Scientist: The target is heat shock protein 15 from Pseudomonadota: MSDSVRLDKWLWAARFFKTRQLAKKAVEGGKVHYDGARAKTSKLVEMDALIRVPQGFDVFEVRVTGISGQRRGAPEARKLYAETPESIERREREVEARRLSQQVMQHPLKRPDKKQRREIKNFQRNQGE

The starting binder is this nanobody: EVQLVESGGGVVQPGGSLRLSCAASGFTISDAAMYWYRQAAGIERELIASIDYNGNINYVDSVKGRFTISRDNSENTMYLQMNSLRAEDTGLYYCAASVGPGGSSSGRGSKMYWGQGTLVTVSS

Predicted structure:
């Protein structure tokens, strides 16, 4: 009986990485933090540990709520951790900031044709009321 | 559609007790991570207690031993029993939930929901 699971295996089982080798590389590359410090590849996962892990452009901070080395489906894998409220709120702010930045950078320079002008006029009349 | 409504706040003397309630709708509380936060005047909200869908409970040190979080699944309501209250416990108390797709609190795609808060005043 084994109660201990290496961090790279846990990250793979939790589906943060598609393969265990990718998880191992992320840990070895110093991209994964465990309880606030750069994680060692030999680290064994403990309940309630705080793990900071990159996921594309996002960084997730999660608390361990289950320990398993078995990679199951996504619903079961999601039971191994809970994202911290701070992490969720940070991600929500970053998504909104990116959306606003893209909206500001977009410039509708295209001159509307006759049909589009009619639609815009009708839209503006409806909004003004 | 997800709503959290706190109640049970009030004025109490030091050493007294209060029980806060957080009634949830739009999700099943046993499938979510639930939180109690507190906000004193002029300070940012602080997390003080949590319970996840696995039943794991955590408290900050300042309330450990005095506060107890619990759930009543039949009422879809979370509670915070507050004993041995102190002046520094005065503040607005918020419940919050991390609710994901299909009502799960865990995993990517979760969103935070907040109640409006209930005021607790501890004064002689």
């Amino acid at each position: 009986m084994s109660d201990s699971v290496r961090l790279d295996k846990w990250l793979w089982a939790a589906r943060f990485f598609k393969t265990r080798q990718l998880a191992k590389k992320a840990v070895e590359g110093g991209k994964v933090h465990y309880d606030g410090a750069r994680a060692k590849t030999s680290k064994l996962v403990e309940m309630d540990a705080l793990i900071r892990v990159p996921q594309g452009f996002d960084v997730f901070e999660v608390r361990v709520t289950g320990i398993s080395g078995q990679r199951r489906g996504a619903p079961e894998a999601r039971k191994l951790y809970a994202e911290t409220p701070e992490s969720i709120e940070r991600r929500e702010r970053e998504v909104e900031a990116r959306r606003l930045s893209q909206q500001v950078m977009q410039h509708p320079l295209k001159r509307p044709d006759k049909k589009q002008r009619r639609e815009i006029k009708n839209f503006q009349r409806n909004q003004g009321e | 559609e997800v709503q959290l409504v706190e109640s049970g706040g009030g004025v109490v003397q030091p050493g007294g007790s209060l029980r806060l309630s957080c009634a949830a709708s739009g999700f099943t509380i046993s499938d979510a991570a639930m939180y109690w936060y507190r906000q004193a005047a002029g300070i940012e909200r602080e997390l003080i207690a949590s319970i996840d869908y696995n039943g794991n409970i955590n408290y900050v040190d300042s309330v450990k031993g005095r506060f107890t979080i619990s759930r009543d699944n039949s009422e879809n309501t979370m509670y915070l029993q507050m004993n041995s209250l102190r002046a520094e416990d005065t503040g607005l108390y918020y419940c919050a939930a991390s609710v994901g797709p299909g009502g799960s609190s865990s995993g990517r795609g979760s969103k935070m929901y907040w109640g409006q808060g209930t005021l607790v005043t501890v004064s002689s």

How does it sit?

Colleague: Numbering each chain sequentially, without an antibody scheme, binder Y35, Y37 and M112 rest against target P85, and M112 also meets target I88. Binder K111 lies against target E92, and binder R108 against target F60. Binder W114 hydrogen bonds to target E89, and binder N54 to the target backbone at T65 and K79. All structures and outcomes here are computed, with no experimental confirmation.

Scientist: Binder Y53, in CDR2, grazes target R78 and K79. Is Y53R tolerated without loss of affinity?

Colleague: Yes, predicted affinity is about unchanged, so the starting design remains the current lead. The mutant's pose is uncertain, however, so contacts cannot explain this.

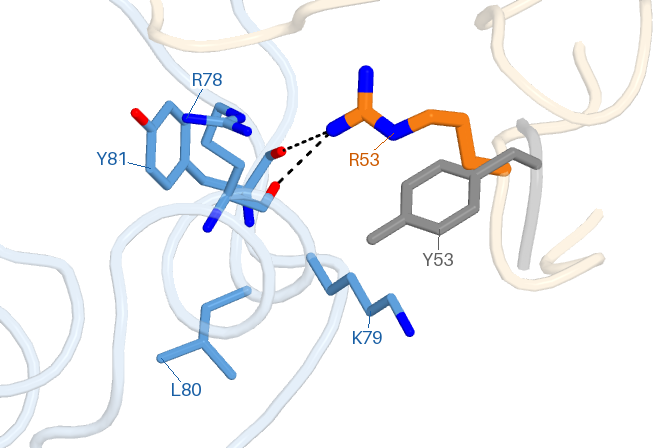
Y53R beside target R78, K79 and Y81, with the old side chain gray, the new one orange and target residues blue. Only one of the repeated predictions is pictured each time, with dashes for its possible hydrogen bonds; the text follows the consensus of the predictions, so the two can differ.

Scientist: In CDR3, G107 skims target R78 and E83, while R108 leans on target F60. Is binding lower or higher after G107L+R108I?

Colleague: Neither; it is predicted to be essentially the same. Leucine settles against target F16, F60, R78, Y81 and E83, and isoleucine against target Q55. But the pose shifts and binder W114 loses its hydrogen bond, so gains and losses may cancel. Neither change is kept.

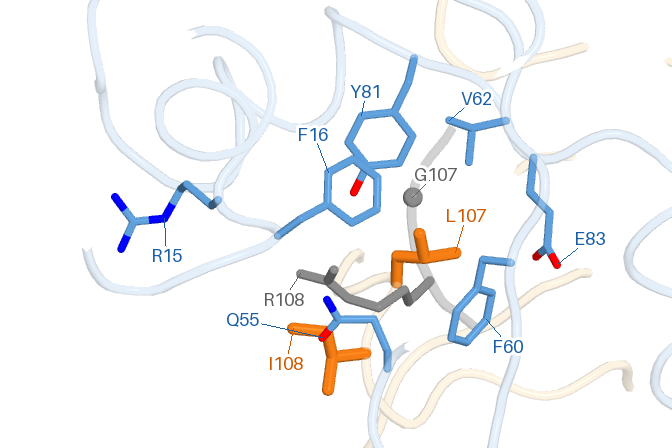
G107L+R108I with target F16, Q55, F60, Y81 and E83.

Scientist: How would you characterise the impact of Y53Q+R108M+M112K on the bound state? The old residues meet target R78 and K79, F60, and P85 and I88, respectively.

Colleague: The modelled bound state is destabilised. No reliable pose emerges, and no single change can be blamed.

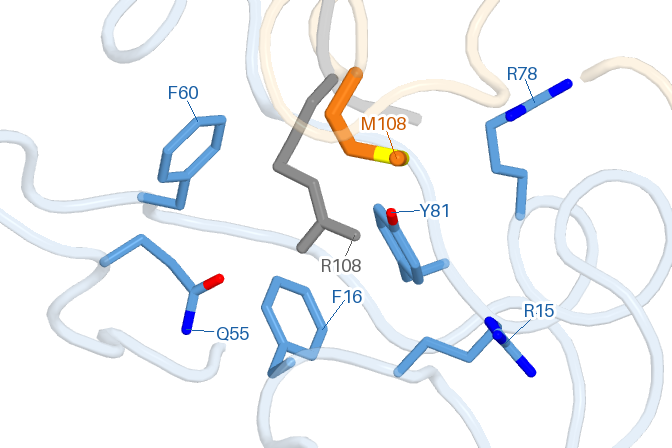
R108M laid onto the earlier design's pose, near target Q55 and F60.

Scientist: Is G107A tolerated, where glycine only brushes target R78 and E83?

Colleague: Yes, with predicted affinity about unchanged, and it is not kept. Alanine touches target Y81 and hydrogen bonds to it through its backbone, apparently too little to matter.

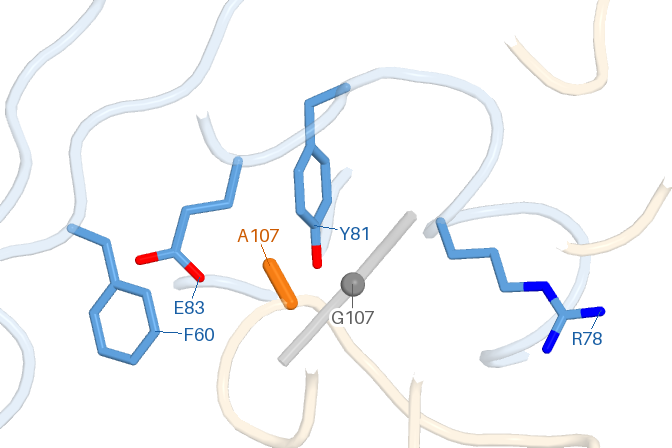
G107A with target F60, R78, Y81 and E83.

Scientist: Back at Y53, loosely touching target R78 and K79, is binding lower or higher after Y53F?

Colleague: Higher, in the prediction, and this becomes the current lead. Phenylalanine lies against target K79 and A82. Without the hydroxyl, the ring probably sits more comfortably on their nonpolar parts.

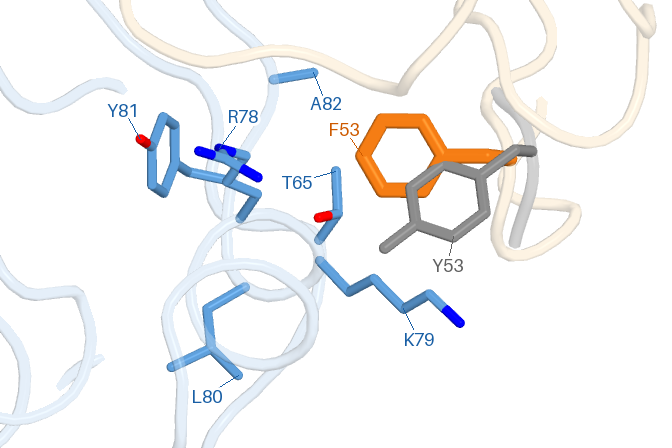
Y53F with target R78, K79 and A82.

Scientist: What does F53Q+G107R+S110T do to the bound state? F53 has those ring contacts, G107 grazes target R78 and Y81, and S110 touches target I88 with a backbone hydrogen bond to target R91.

Colleague: It is predicted to be stabilised, and all three changes join the current lead. Glutamine hydrogen bonds to the target backbone at R78 and Y81. Arginine lies along target F16, F60 and Y81, bonding to Q55, Y81 and the backbone of A14 and R15. Threonine still touches target I88, and binder R108 gains a salt bridge to target D58. Arginine's long stem and polar tip plausibly suit an aromatic patch edged with acceptors, though its contribution is not isolated.

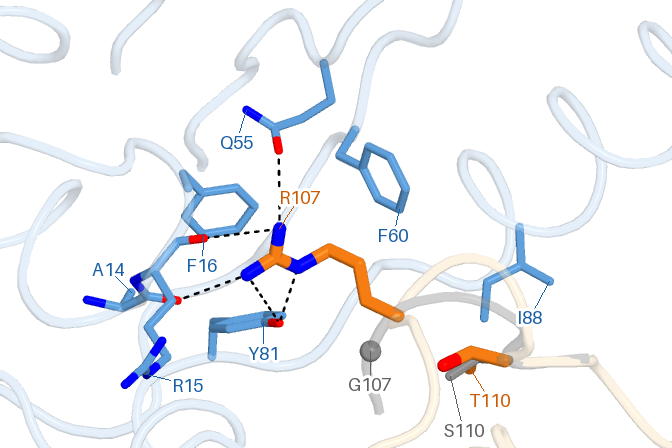
G107R+S110T with target A14, R15, F16, Q55, F60, Y81 and I88.

Scientist: Binder N56, in CDR2, hydrogen bonds to the backbone of target T65, and T110 touches target I88. Is N56A+T110W tolerated?

Colleague: No, predicted affinity falls sharply. Alanine loses that bond, while tryptophan spreads over target Y81, A82, E83 and I88. Its bulk may strain the loop, but the contacts do not clearly explain the drop.

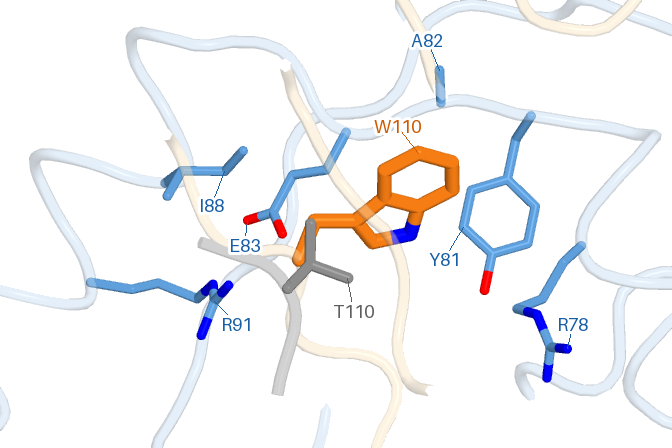
T110W with target Y81, A82, E83, I88 and R91.

Scientist: Is binding lower or higher after N56G+M112A? N56 has that same bond, and M112 covers target P85, I88 and E89.

Colleague: Much higher, as predicted, making this the current lead. Glycine makes no lasting contact, and alanine still touches target P85 and I88. Binder Y37 gains packing and a hydrogen bond with target E86, and binder Q53 bonds to target T65. Smaller side chains may let the surfaces settle closer, though either change could be responsible.

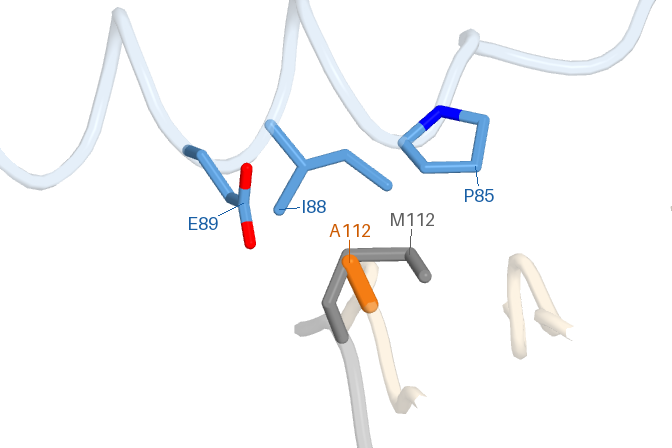
M112A with target P85, I88 and E89.

Scientist: In CDR1, Y35 rests on target P85. How does Y35N affect the bound state?

Colleague: The computed bound state is essentially unaltered, and tyrosine stays. Asparagine hardly reaches target P85, but binder A96 now meets that proline, perhaps compensating.

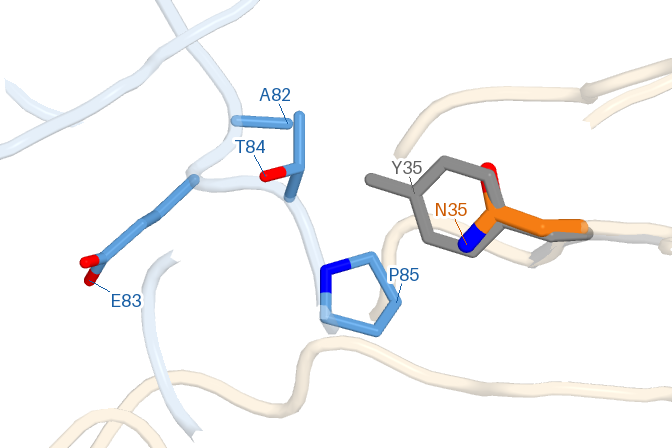
Y35N with target A82, E83, T84 and P85.

Scientist: Is Y35R+N58M+K111F tolerated? Y35 touches target P85, N58 hydrogen bonds to target D48, and K111 forms a salt bridge with target E92.

Colleague: No, much of the predicted affinity is lost, and there is no trustworthy pose. Removing two polar partners of acidic target residues is one possible cause.

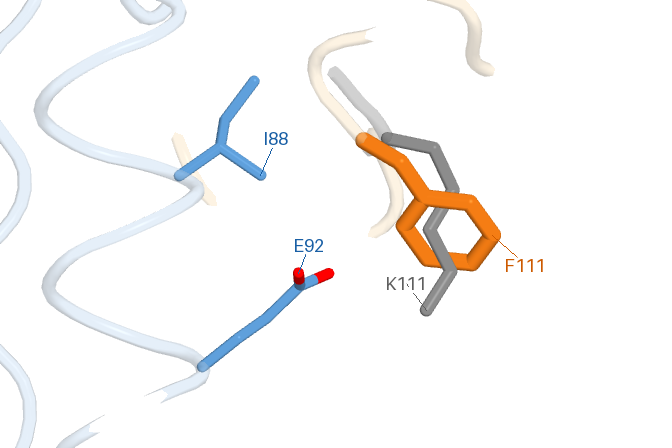
K111F laid onto the earlier design's pose, beside target I88 and E92.

Scientist: Is binding lower or higher after Y35N+N54Y+S106G? Y35 meets target P85, N54 bonds to the target backbone at T65 and K79, and S106 has no stable contact.

Colleague: Far lower, by prediction, with no dependable pose. Since Y35N alone is neutral, suspicion falls on losing binder N54's bonds, although S106G or the combination could matter.

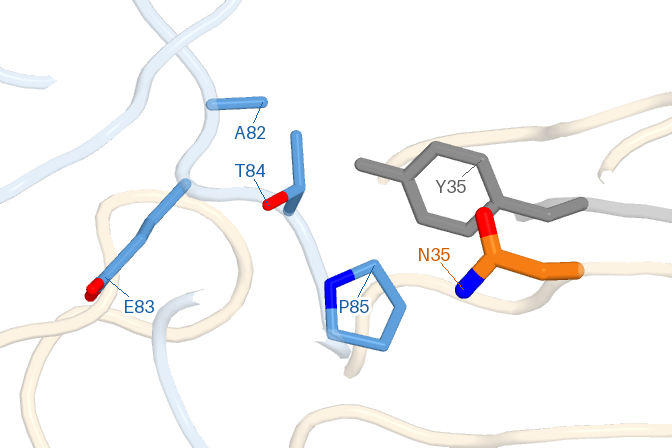
Y35N near target A82, E83, T84 and P85.

Scientist: K111 pairs with target E92, and A112 touches target P85 and I88. What is the impact of K111R+A112Q on the bound state?

Colleague: It is strongly destabilised in the model. Arginine touches target E92 without the salt bridge, and glutamine extends to target E89. Binder Y37 loses target E86, and binder Q53 its bond to target T65, suggesting that larger residues undo the closer fit.

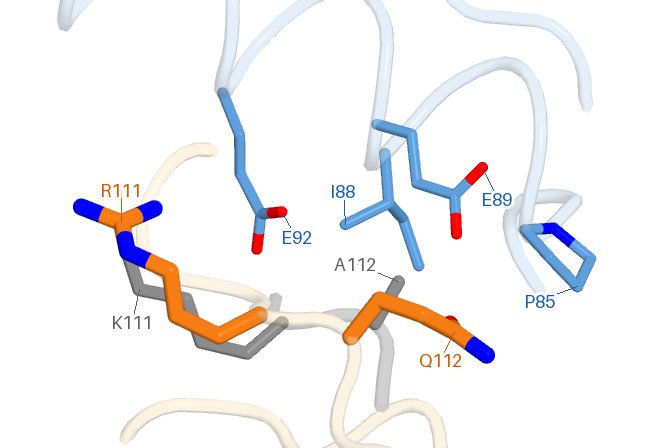
K111R+A112Q with target P85, I88, E89 and E92.

Scientist: Is A33I+Y35F+G103D tolerated? A33 grazes target A82, Y35 meets target P85, and G103's backbone hydrogen bonds to target R78.

Colleague: No, the predicted loss is large. Isoleucine and phenylalanine rest on target A82 and P85, but aspartate holds no contact, and binder Q53 and N58 lose hydrogen bonds. Glycine may allow a loop shape that aspartate disfavours, though this mutant cannot separate the three.

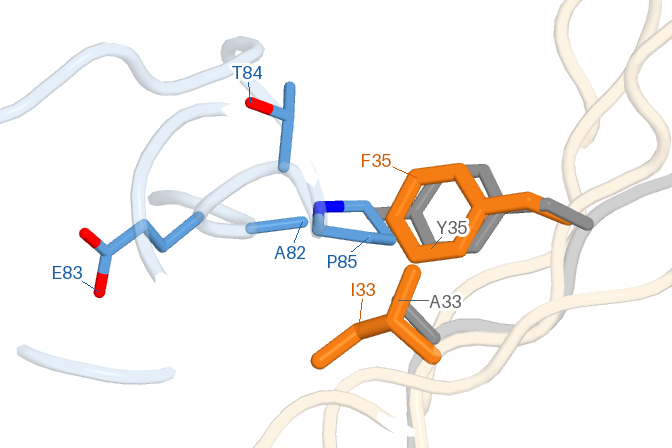
A33I+Y35F with target A82, E83, T84 and P85.

Scientist: Q53 bonds to target T65, R78 and Y81, and P101 lies against target R78. Is binding lower or higher after Q53D+P101W?

Colleague: Predicted binding is much lower. Neither new residue keeps a stable contact, and the binder shifts. Aspartate is shorter and cannot donate glutamine's hydrogen bonds, while replacing proline may reshape CDR3; either could contribute.

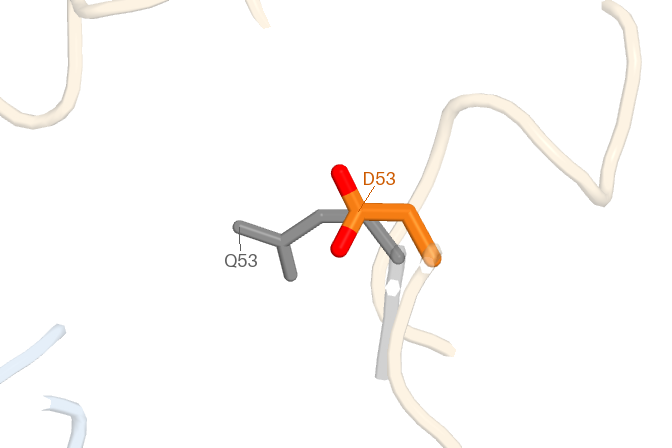
Q53D with the old binder laid onto the new pose and no target residue near enough to draw.

Scientist: How does A112Y alone affect the bound state, where alanine meets target P85 and I88?

Colleague: It is predicted to be greatly destabilised. Tyrosine touches the same two residues, but binder Y37 loses packing on target E86, and binder Q53 and S98 lose bonds to target T65 and E83, respectively. The ring probably wedges the surfaces apart.

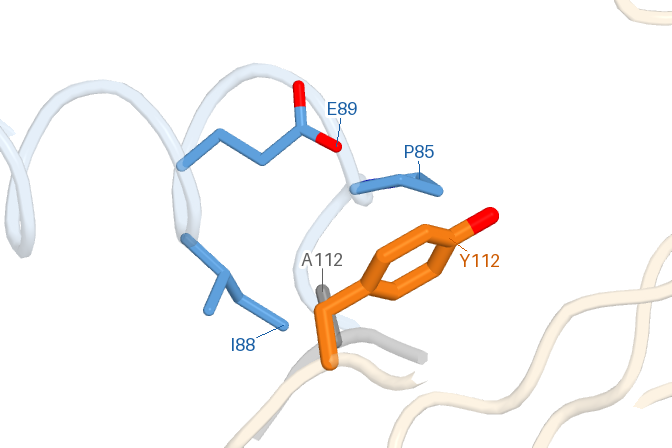
A112Y with target P85, I88 and E89.

Scientist: Is R107Y+R108E tolerated? R107 lies on target F16 and F60 amid its hydrogen bonds, while R108 engages target Q55, D58 and F60.

Colleague: No, predicted affinity drops. The pose shifts, tyrosine finds no steady partner, and glutamate keeps only target Q55. Losing the hydrogen bond network and bringing negative charge near target D58 are both plausible costs.

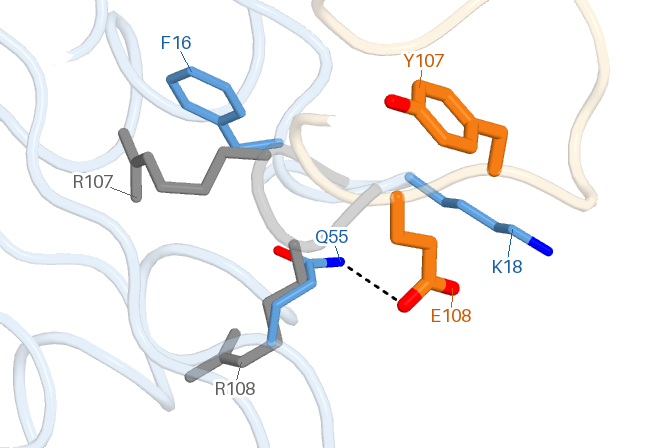
R107Y+R108E with the old binder laid onto the new pose, near target F16, K18 and Q55.

Scientist: Is binding lower or higher after G103Q+R107H? G103 bonds to target R78, and R107 to target A14, R15, Q55 and Y81.

Colleague: Lower, as modelled. Glutamine only skims target P75 and R78. Histidine keeps the aromatic contacts and bonds to target R15 and Y81, but misses A14 and Q55. Its shorter reach may matter, as may the lost glycine bond.

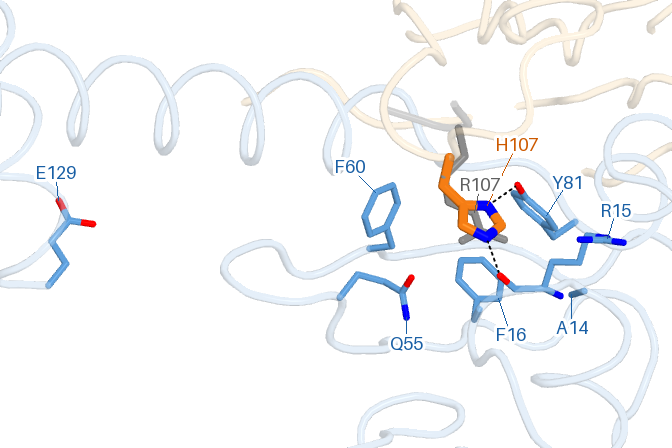
R107H with target A14, R15, F16, Q55, F60 and Y81.

Scientist: How would you characterise the bound state after D52S+S105I+R108K? D52 touches target T65, S105's backbone bonds to target R78, and R108 engages target Q55, D58 and F60.

Colleague: Severely destabilised, in the prediction. The binder shifts, serine just brushes target D48 and R63, isoleucine grazes target E83, and lysine has no lasting contact. Charge alone may not replace arginine, but the other changes cloud that inference.

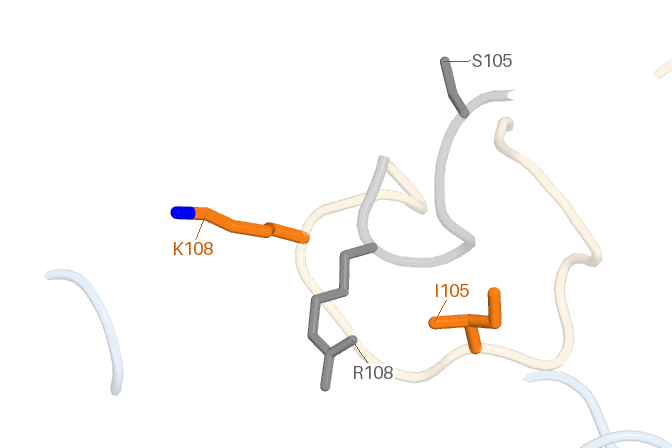
S105I+R108K with the old binder laid onto the new pose and no target residue close enough to show.

Scientist: Which design is best overall?

Colleague: The one carrying Y53Q+N56G+G107R+S110T+M112A, with a confidently modelled interface and far better predicted binding than the start: EVQLVESGGGVVQPGGSLRLSCAASGFTISDAAMYWYRQAAGIERELIASIDQNGGINYVDSVKGRFTISRDNSENTMYLQMNSLRAEDTGLYYCAASVGPGGSSSRRGTKAYWGQGTLVTVSS

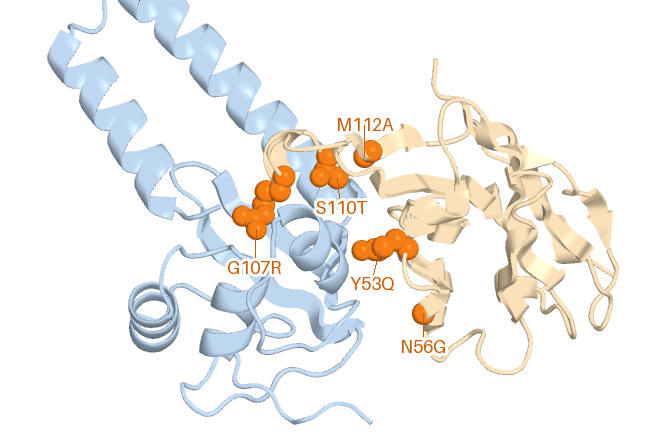
The whole final complex, with the target pale blue, the binder pale orange and side chains that differ from the start as orange spheres.

Scientist: What does this target want from a binder?

Colleague: The predictions favour arginine at binder 107, spanning target F16 and F60 to reach backbone acceptors, and at binder 108, pairing with target D58. In CDR2 they favour amides: Q53 and N54 for the target backbone, and N58 for target D48. Along the target helix from P85 to E92, they favour a small residue at binder 112, with binder Y37, W114 and K111 meeting target E86, E89 and E92, respectively. Binder 35 seems more forgiving.

They disfavour bulk at binder 112 most clearly. Mutants that disturb binder P101, G103 or S105 around target R78, remove the salt bridges, or put tryptophan at binder 110 also fare worse, although those lessons come from combined changes and are less certain.